# A nanobody interface with a CBS domain-containing protein

The site on this CBS domain-containing protein from Gammaproteobacteria posed a mixed chemical problem. Hydrophobic side chains lay among charged and polar groups on helices, strands and loops, so a binder had to cover nonpolar surface while compensating any polar group that it stripped of water.

Target sequence: MDSASIKDLMSTRYAQITPDMPVVEASSNLIKQDMLGSPVTDEAGTLVGWISERECLQAALQVVYHNQRVATVKDLMQSEVLTVSLDSDVLSLAQQMLNAKPKIYPVVDADNKVLGVISRRHILNMLDQKLAELSKKAS

Starting nanobody sequence: EVQLVESGGGVVQPGGSLRLSCAASGFTISRSNMYWYRQAAGIERELIASIYRAGYIFYVKSVKGRFTISRDNSENTMYLQMNSLRAEDTGLYYCAKLPPGANFDFDGPVEDFYYWGQGTLVTVSS

Residues were numbered sequentially along each chain, not by an antibody scheme. All structures and effects on binding were computed, and are presumably reasonable estimates rather than measurements. Each design was made from, and compared with, the best one so far, called the incumbent.

## The CDR3 loop

Tyrosine in place of binder Phe104, in CDR3, yielded a tighter predicted binder. Phenylalanine had rested against target Trp50 and Ile104. Tyrosine kept the Trp50 contact, reached target Leu82, Pro102 and Pro106, and hydrogen-bonded to the Leu82 backbone. Binder Asn103 also gained a hydrogen bond to target Glu55. Fuller coverage of this hydrophobic patch probably helped, and the design became the incumbent.

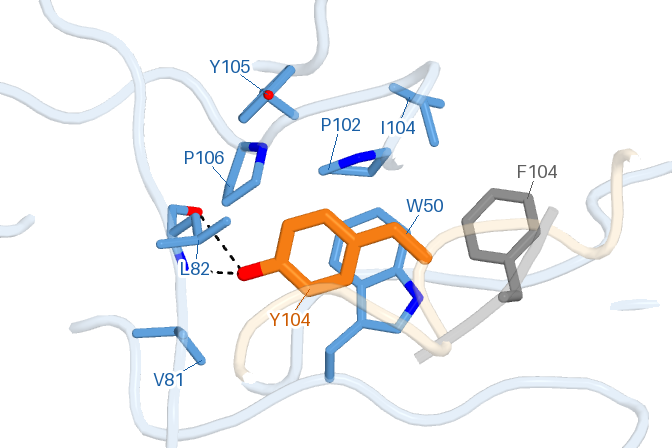
Tyrosine (orange) in place of binder Phe104 (gray), with target residues including Trp50, Leu82 and Pro102 in blue. Here and below, any dashes link polar atoms that lie close in one sampled model; the text goes by what most predictions agree on, which may be fewer bonds.

Methionine in place of binder Tyr104 was predicted to roughly preserve affinity. Its flexible side chain lacked the hydrogen bond to target Leu82 but still lay against that residue and target Trp50, Val81, Pro102 and Tyr105. This suggested that nonpolar fit mattered more than a ring or hydroxyl. Tyrosine was retained.

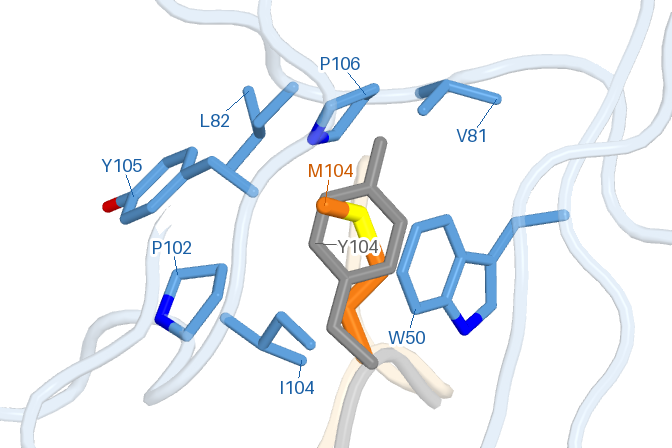
Methionine in place of binder Tyr104, with target Trp50, Val81, Leu82, Pro102 and Tyr105.

All told, the design with leucine in place of binder Phe113, later in CDR3, was computed to bind more strongly. Phenylalanine had contacted target Ala100, whereas leucine only grazed target Arg54. Elsewhere, binder Asn33 gained a hydrogen bond to the backbone of target Met77, and binder Val110 left target Arg54. The local contacts did not explain the gain. Leu113 was carried forward with Tyr104.

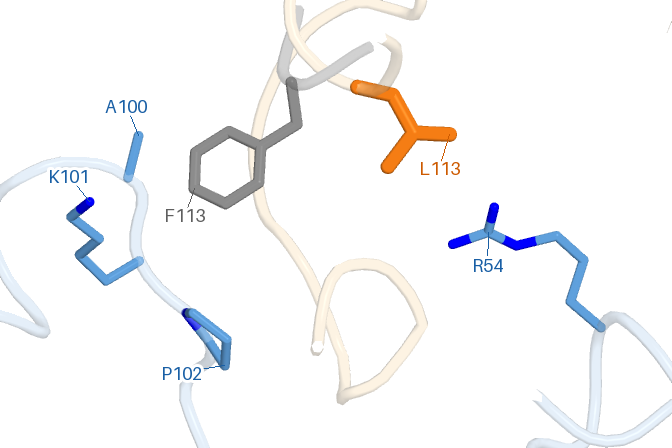
Leucine in place of binder Phe113, with target Arg54, Ala100, Lys101 and Pro102.

With isoleucine in place of Gly101 in CDR3, the nanobody was expected to bind far worse. Glycine had made a backbone-to-backbone hydrogen bond with target Glu80. Isoleucine exchanged this for contact with target Leu82 and Pro102, while binder Asn103 lost its hydrogen bonds to target Trp50 and Glu55. A branched side chain probably prevented the close backbone approach that glycine allowed.

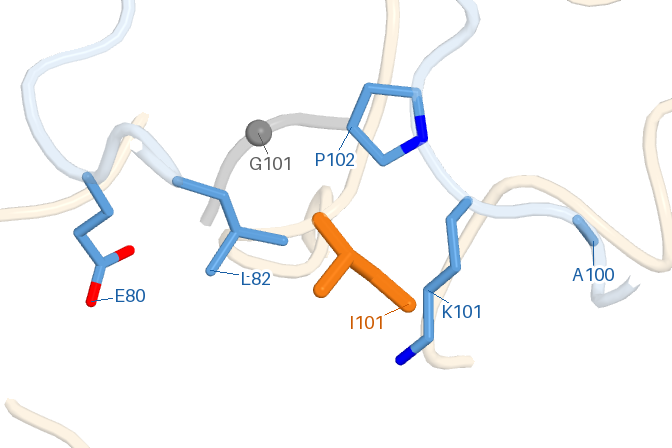
Isoleucine in place of binder Gly101, with target Glu80, Leu82 and Pro102.

## Contacts around target Met77 and Gln78

Valine in place of binder Asn33, in CDR1, gave a looser binder in the prediction. Asparagine had hydrogen-bonded to the backbone of target Met77, but valine merely brushed target Gln78. Its side chain had no polar group to offer the target backbone, a likely reason for the loss.

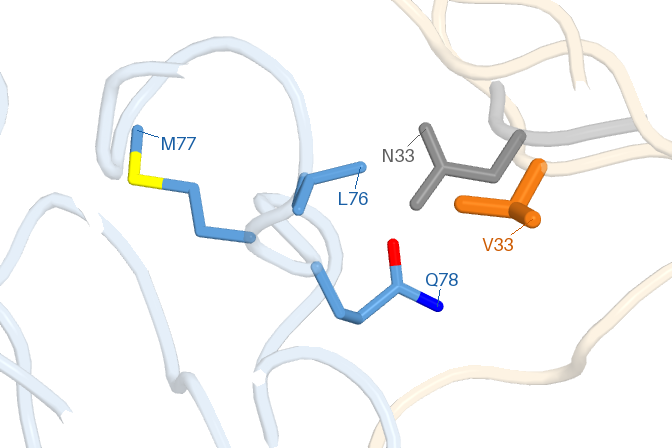
Valine in place of binder Asn33, with target Leu76, Met77 and Gln78.

Glycine in place of binder Leu98, in CDR3, was predicted to lower affinity sharply. Leucine had lain against target Gln78 and hydrogen-bonded to it through its own backbone. The new design could not be placed reliably on the target, so its contacts were unknown. Lost packing and a more flexible loop were possible causes.

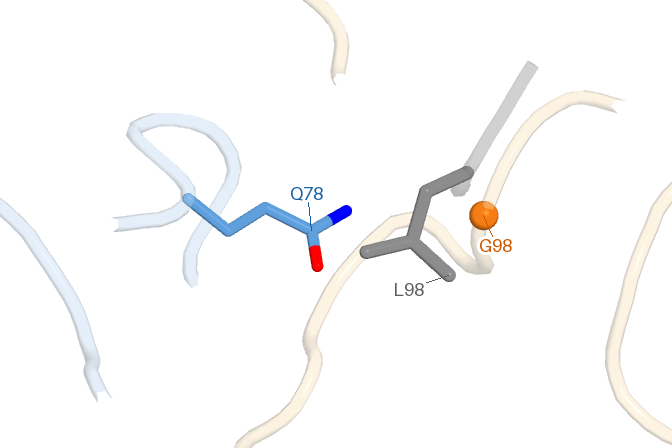
Glycine in place of binder Leu98, with target Gln78.

Overall, the design with proline in place of binder Asn103, in CDR3, was modelled as binding much more weakly. Asparagine had sat against target Trp50, Glu55 and Gln78, hydrogen-bonding to Trp50 and Glu55. Proline only skimmed target Lys101 and Pro102, and binder Leu98 and Tyr104 lost hydrogen bonds too. Lacking both a backbone NH and a polar side chain, proline presumably could not sustain this network.

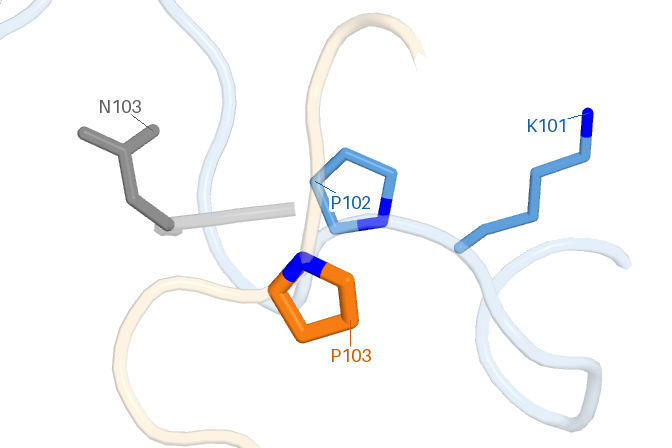
Proline in place of binder Asn103, with the old binder overlaid on the new pose beside target Lys101 and Pro102.

## CDR3 along the target's strands and loops

With glycine in place of Tyr104, the nanobody was expected to bind much less well. In the incumbent, tyrosine contacted target Trp50, Val81, Leu82, Pro102, Ile104, Tyr105 and Pro106. Glycine made only marginal contact with target Ser52, and binder Leu98 and Asn103 lost hydrogen bonds. Vacating the hydrophobic patch apparently unsettled the neighbouring loop residues as well.

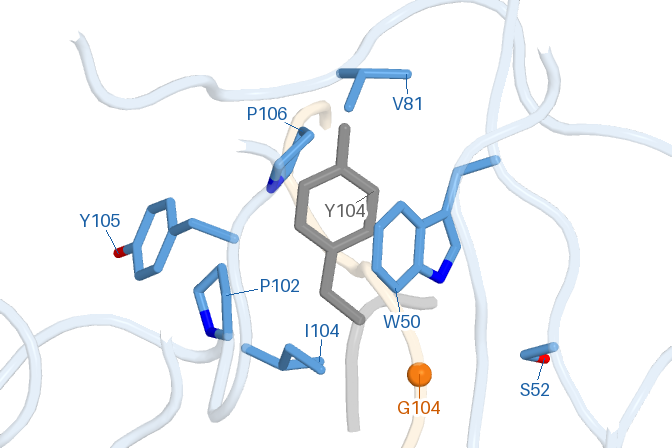
Glycine in place of binder Tyr104, with target Trp50, Ser52, Pro102 and Pro106.

Serine in place of binder Tyr104 yielded a far looser predicted binder. It hydrogen-bonded to target Ser52 and touched target Arg54, but made none of tyrosine's contacts. A hydroxyl on so short a side chain seemed unable to make up for the lost nonpolar bulk.

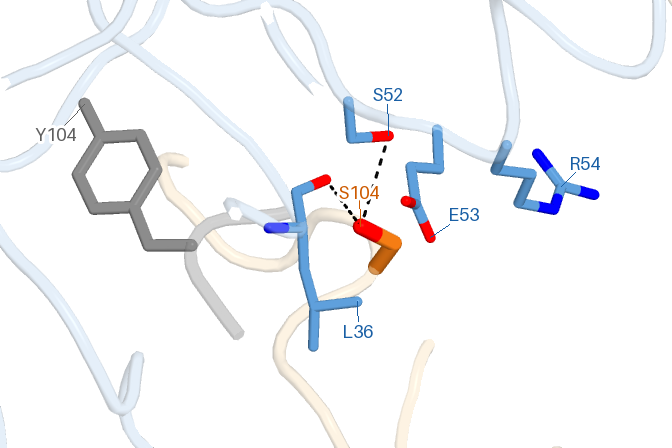
Serine in place of binder Tyr104, with the old binder overlaid on the new pose beside target Leu36, Ser52 and Arg54.

Tryptophan in place of binder Tyr104 was computed to reduce affinity greatly. The indole lay against target Ala100, Lys101 and Pro102, without tyrosine's contacts to target Trp50 and Leu82. Binder Ser32, Asn33 and Leu98 also lost hydrogen bonds. The larger ring probably did not fit where tyrosine and methionine had, implying that shape mattered alongside hydrophobicity.

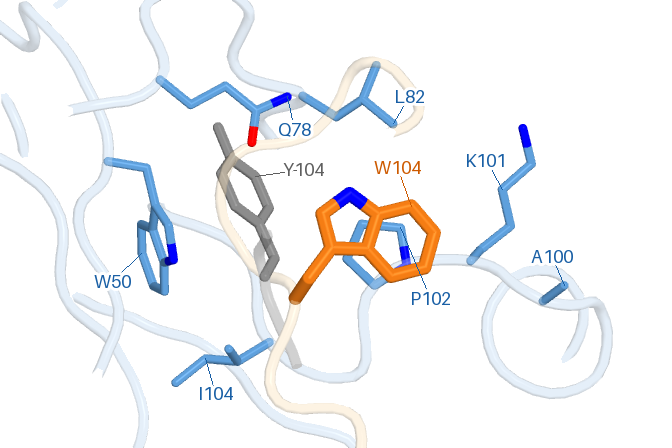
Tryptophan in place of binder Tyr104, with target Trp50, Leu82, Ala100, Lys101 and Pro102.

All told, glutamate in place of binder Asn103 made predicted binding much weaker. Where asparagine had hydrogen-bonded to target Trp50 and Glu55, glutamate touched target Ser52 and brought its negative charge close to that of Glu55. Repulsion was a likely cause, and the backbone bond between binder Gly101 and target Glu80 also disappeared.

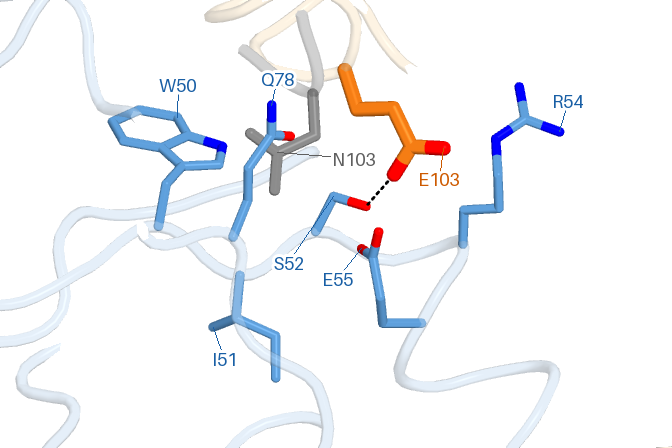
Glutamate in place of binder Asn103, with target Trp50, Ser52 and Glu55.

With lysine in place of Gly101, the nanobody was expected to bind far worse. No dependable model of the complex emerged, leaving the fate of glycine's backbone bond to target Glu80 unknown. Together with the isoleucine result, this suggested little tolerance for a large side chain, whether charged or nonpolar.

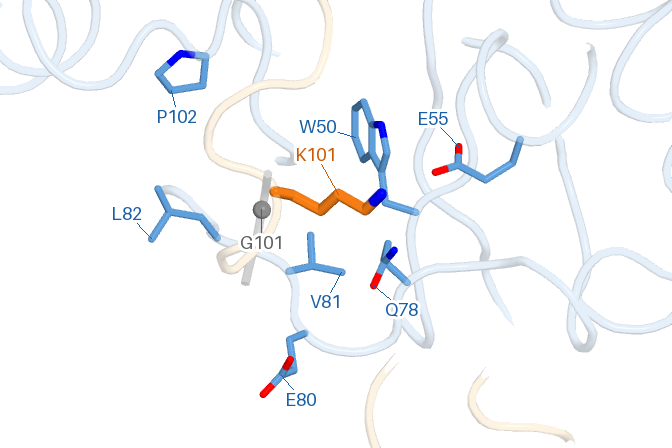
Lysine in place of binder Gly101, with target Trp50, Glu80, Leu82 and Pro102.

Serine in place of binder Leu98 produced a much looser binder in the prediction. Its position on the target was too uncertain to assign contacts. Serine, like glycine, could in principle have kept the backbone bond to target Gln78, so both results pointed tentatively to a need for leucine's side chain.

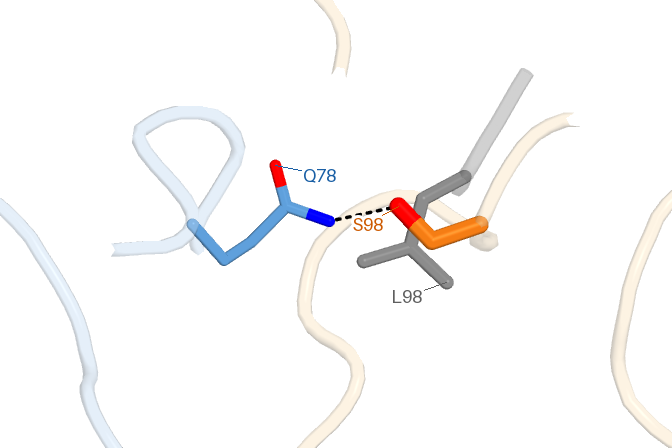
Serine in place of binder Leu98, with target Gln78.

## The CDR2 and CDR1 loops

Serine in place of binder Ala54, in CDR2, was predicted to enhance affinity. Alanine had scarcely reached target Lys74 and Asp75, both in a helix. Serine settled against Asp75 and hydrogen-bonded to its backbone, with no contact lost elsewhere. The hydroxyl appeared to satisfy a nearby polar group while adding little bulk. This design became the incumbent, adding Ser54 to Tyr104 and Leu113.

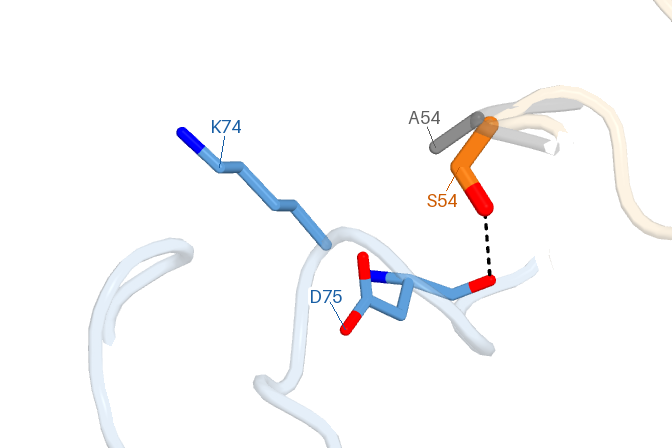
Serine in place of binder Ala54, with target Lys74 and Asp75.

On balance, the design with histidine in place of binder Ser32, in CDR1, was modelled as binding more weakly. Histidine kept serine's hydrogen bond to target Glu80 and added packing against it. However, binder Arg53 lost contact with target Ser79, and binder Leu98 with target Gln78. Accommodating the ring may have cost more nearby than it gained locally.

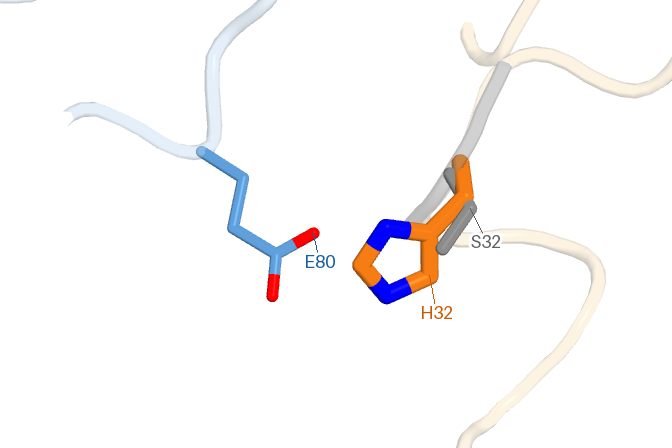
Histidine in place of binder Ser32, with target Glu80.

With phenylalanine in place of Asn33, the nanobody was expected to bind far less tightly. The ring contacted target Glu55, Leu76, Met77 and Gln78, but the hydrogen bond to the Met77 backbone was gone, as was that between binder Gly101 and target Glu80. As with valine, a nonpolar group seemed a poor exchange for the amide, and the added bulk may have displaced CDR3.

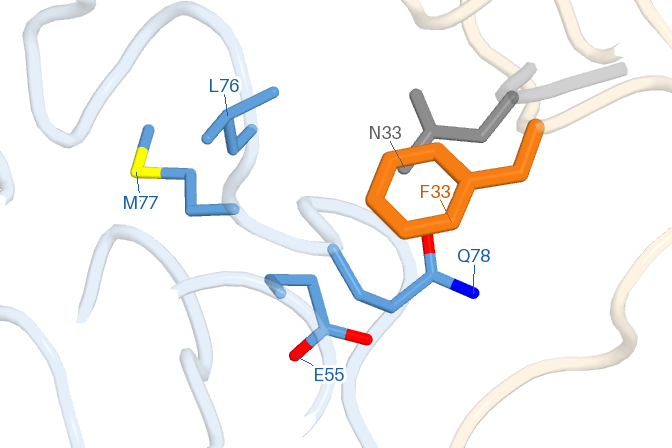
Phenylalanine in place of binder Asn33, with target Glu55, Leu76, Met77 and Gln78.

## CDR3 beside target Trp50

Glycine in place of binder Asn103 yielded a looser predicted binder. Asparagine's hydrogen bonds to target Trp50 and Glu55 gave way to a backbone-to-backbone bond with target Lys103. Binder Tyr104 lost its contact with target Trp50 and its bond to target Leu82. The new backbone pairing may explain why glycine cost less than proline or glutamate had.

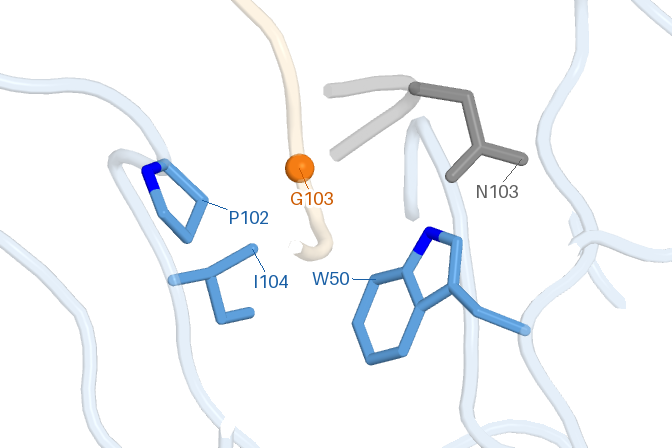
Glycine in place of binder Asn103, with the old binder overlaid on the new pose beside target Trp50, Pro102 and Ile104.

## The whole interface

The best design carried serine in place of Ala54, tyrosine in place of Phe104 and leucine in place of Phe113. It was predicted to bind far better than the starting nanobody, with moderate confidence in the modelled interface.

Final sequence: EVQLVESGGGVVQPGGSLRLSCAASGFTISRSNMYWYRQAAGIERELIASIYRSGYIFYVKSVKGRFTISRDNSENTMYLQMNSLRAEDTGLYYCAKLPPGANYDFDGPVEDLYYWGQGTLVTVSS

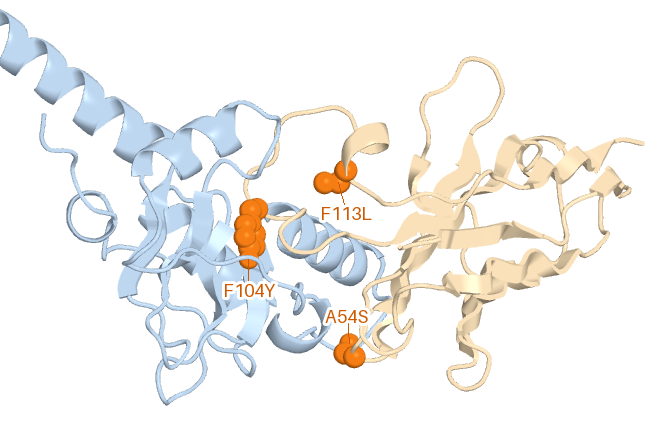
The final complex, with the target in pale blue, the binder in pale orange and the side chains that differ from the start as orange spheres.

The predictions favored an interface carried mainly by CDR3. Binder position 104 suited a sizeable, largely nonpolar side chain spanning target Trp50, Leu82 and Pro102, with tyrosine and methionine about equal. Around it, they favored binder Asn103 for hydrogen bonds to target Trp50 and Glu55, binder Gly101 for backbone pairing with target Glu80, and binder Leu98 against target Gln78. Leucine was preferred to phenylalanine at binder position 113, for unclear reasons. Salt bridges joined binder Lys97 to target Glu80, binder Asp105 to target Lys103, and binder Asp107 to target Lys103 and Arg120, although none was tested by substitution.

In CDR1 and CDR2, the predictions favored small polar side chains: binder Ser32 at target Glu80, and binder Asn33 and Ser54 at the backbones of target Met77 and Asp75, respectively. They disfavored bulk at binder positions 32 and 101, nonpolar groups at 33, very small residues at 98 and 104, tryptophan at 104, and proline, glycine or a negative charge at 103. Added packing was generally disfavored when it came at the expense of existing hydrogen bonds.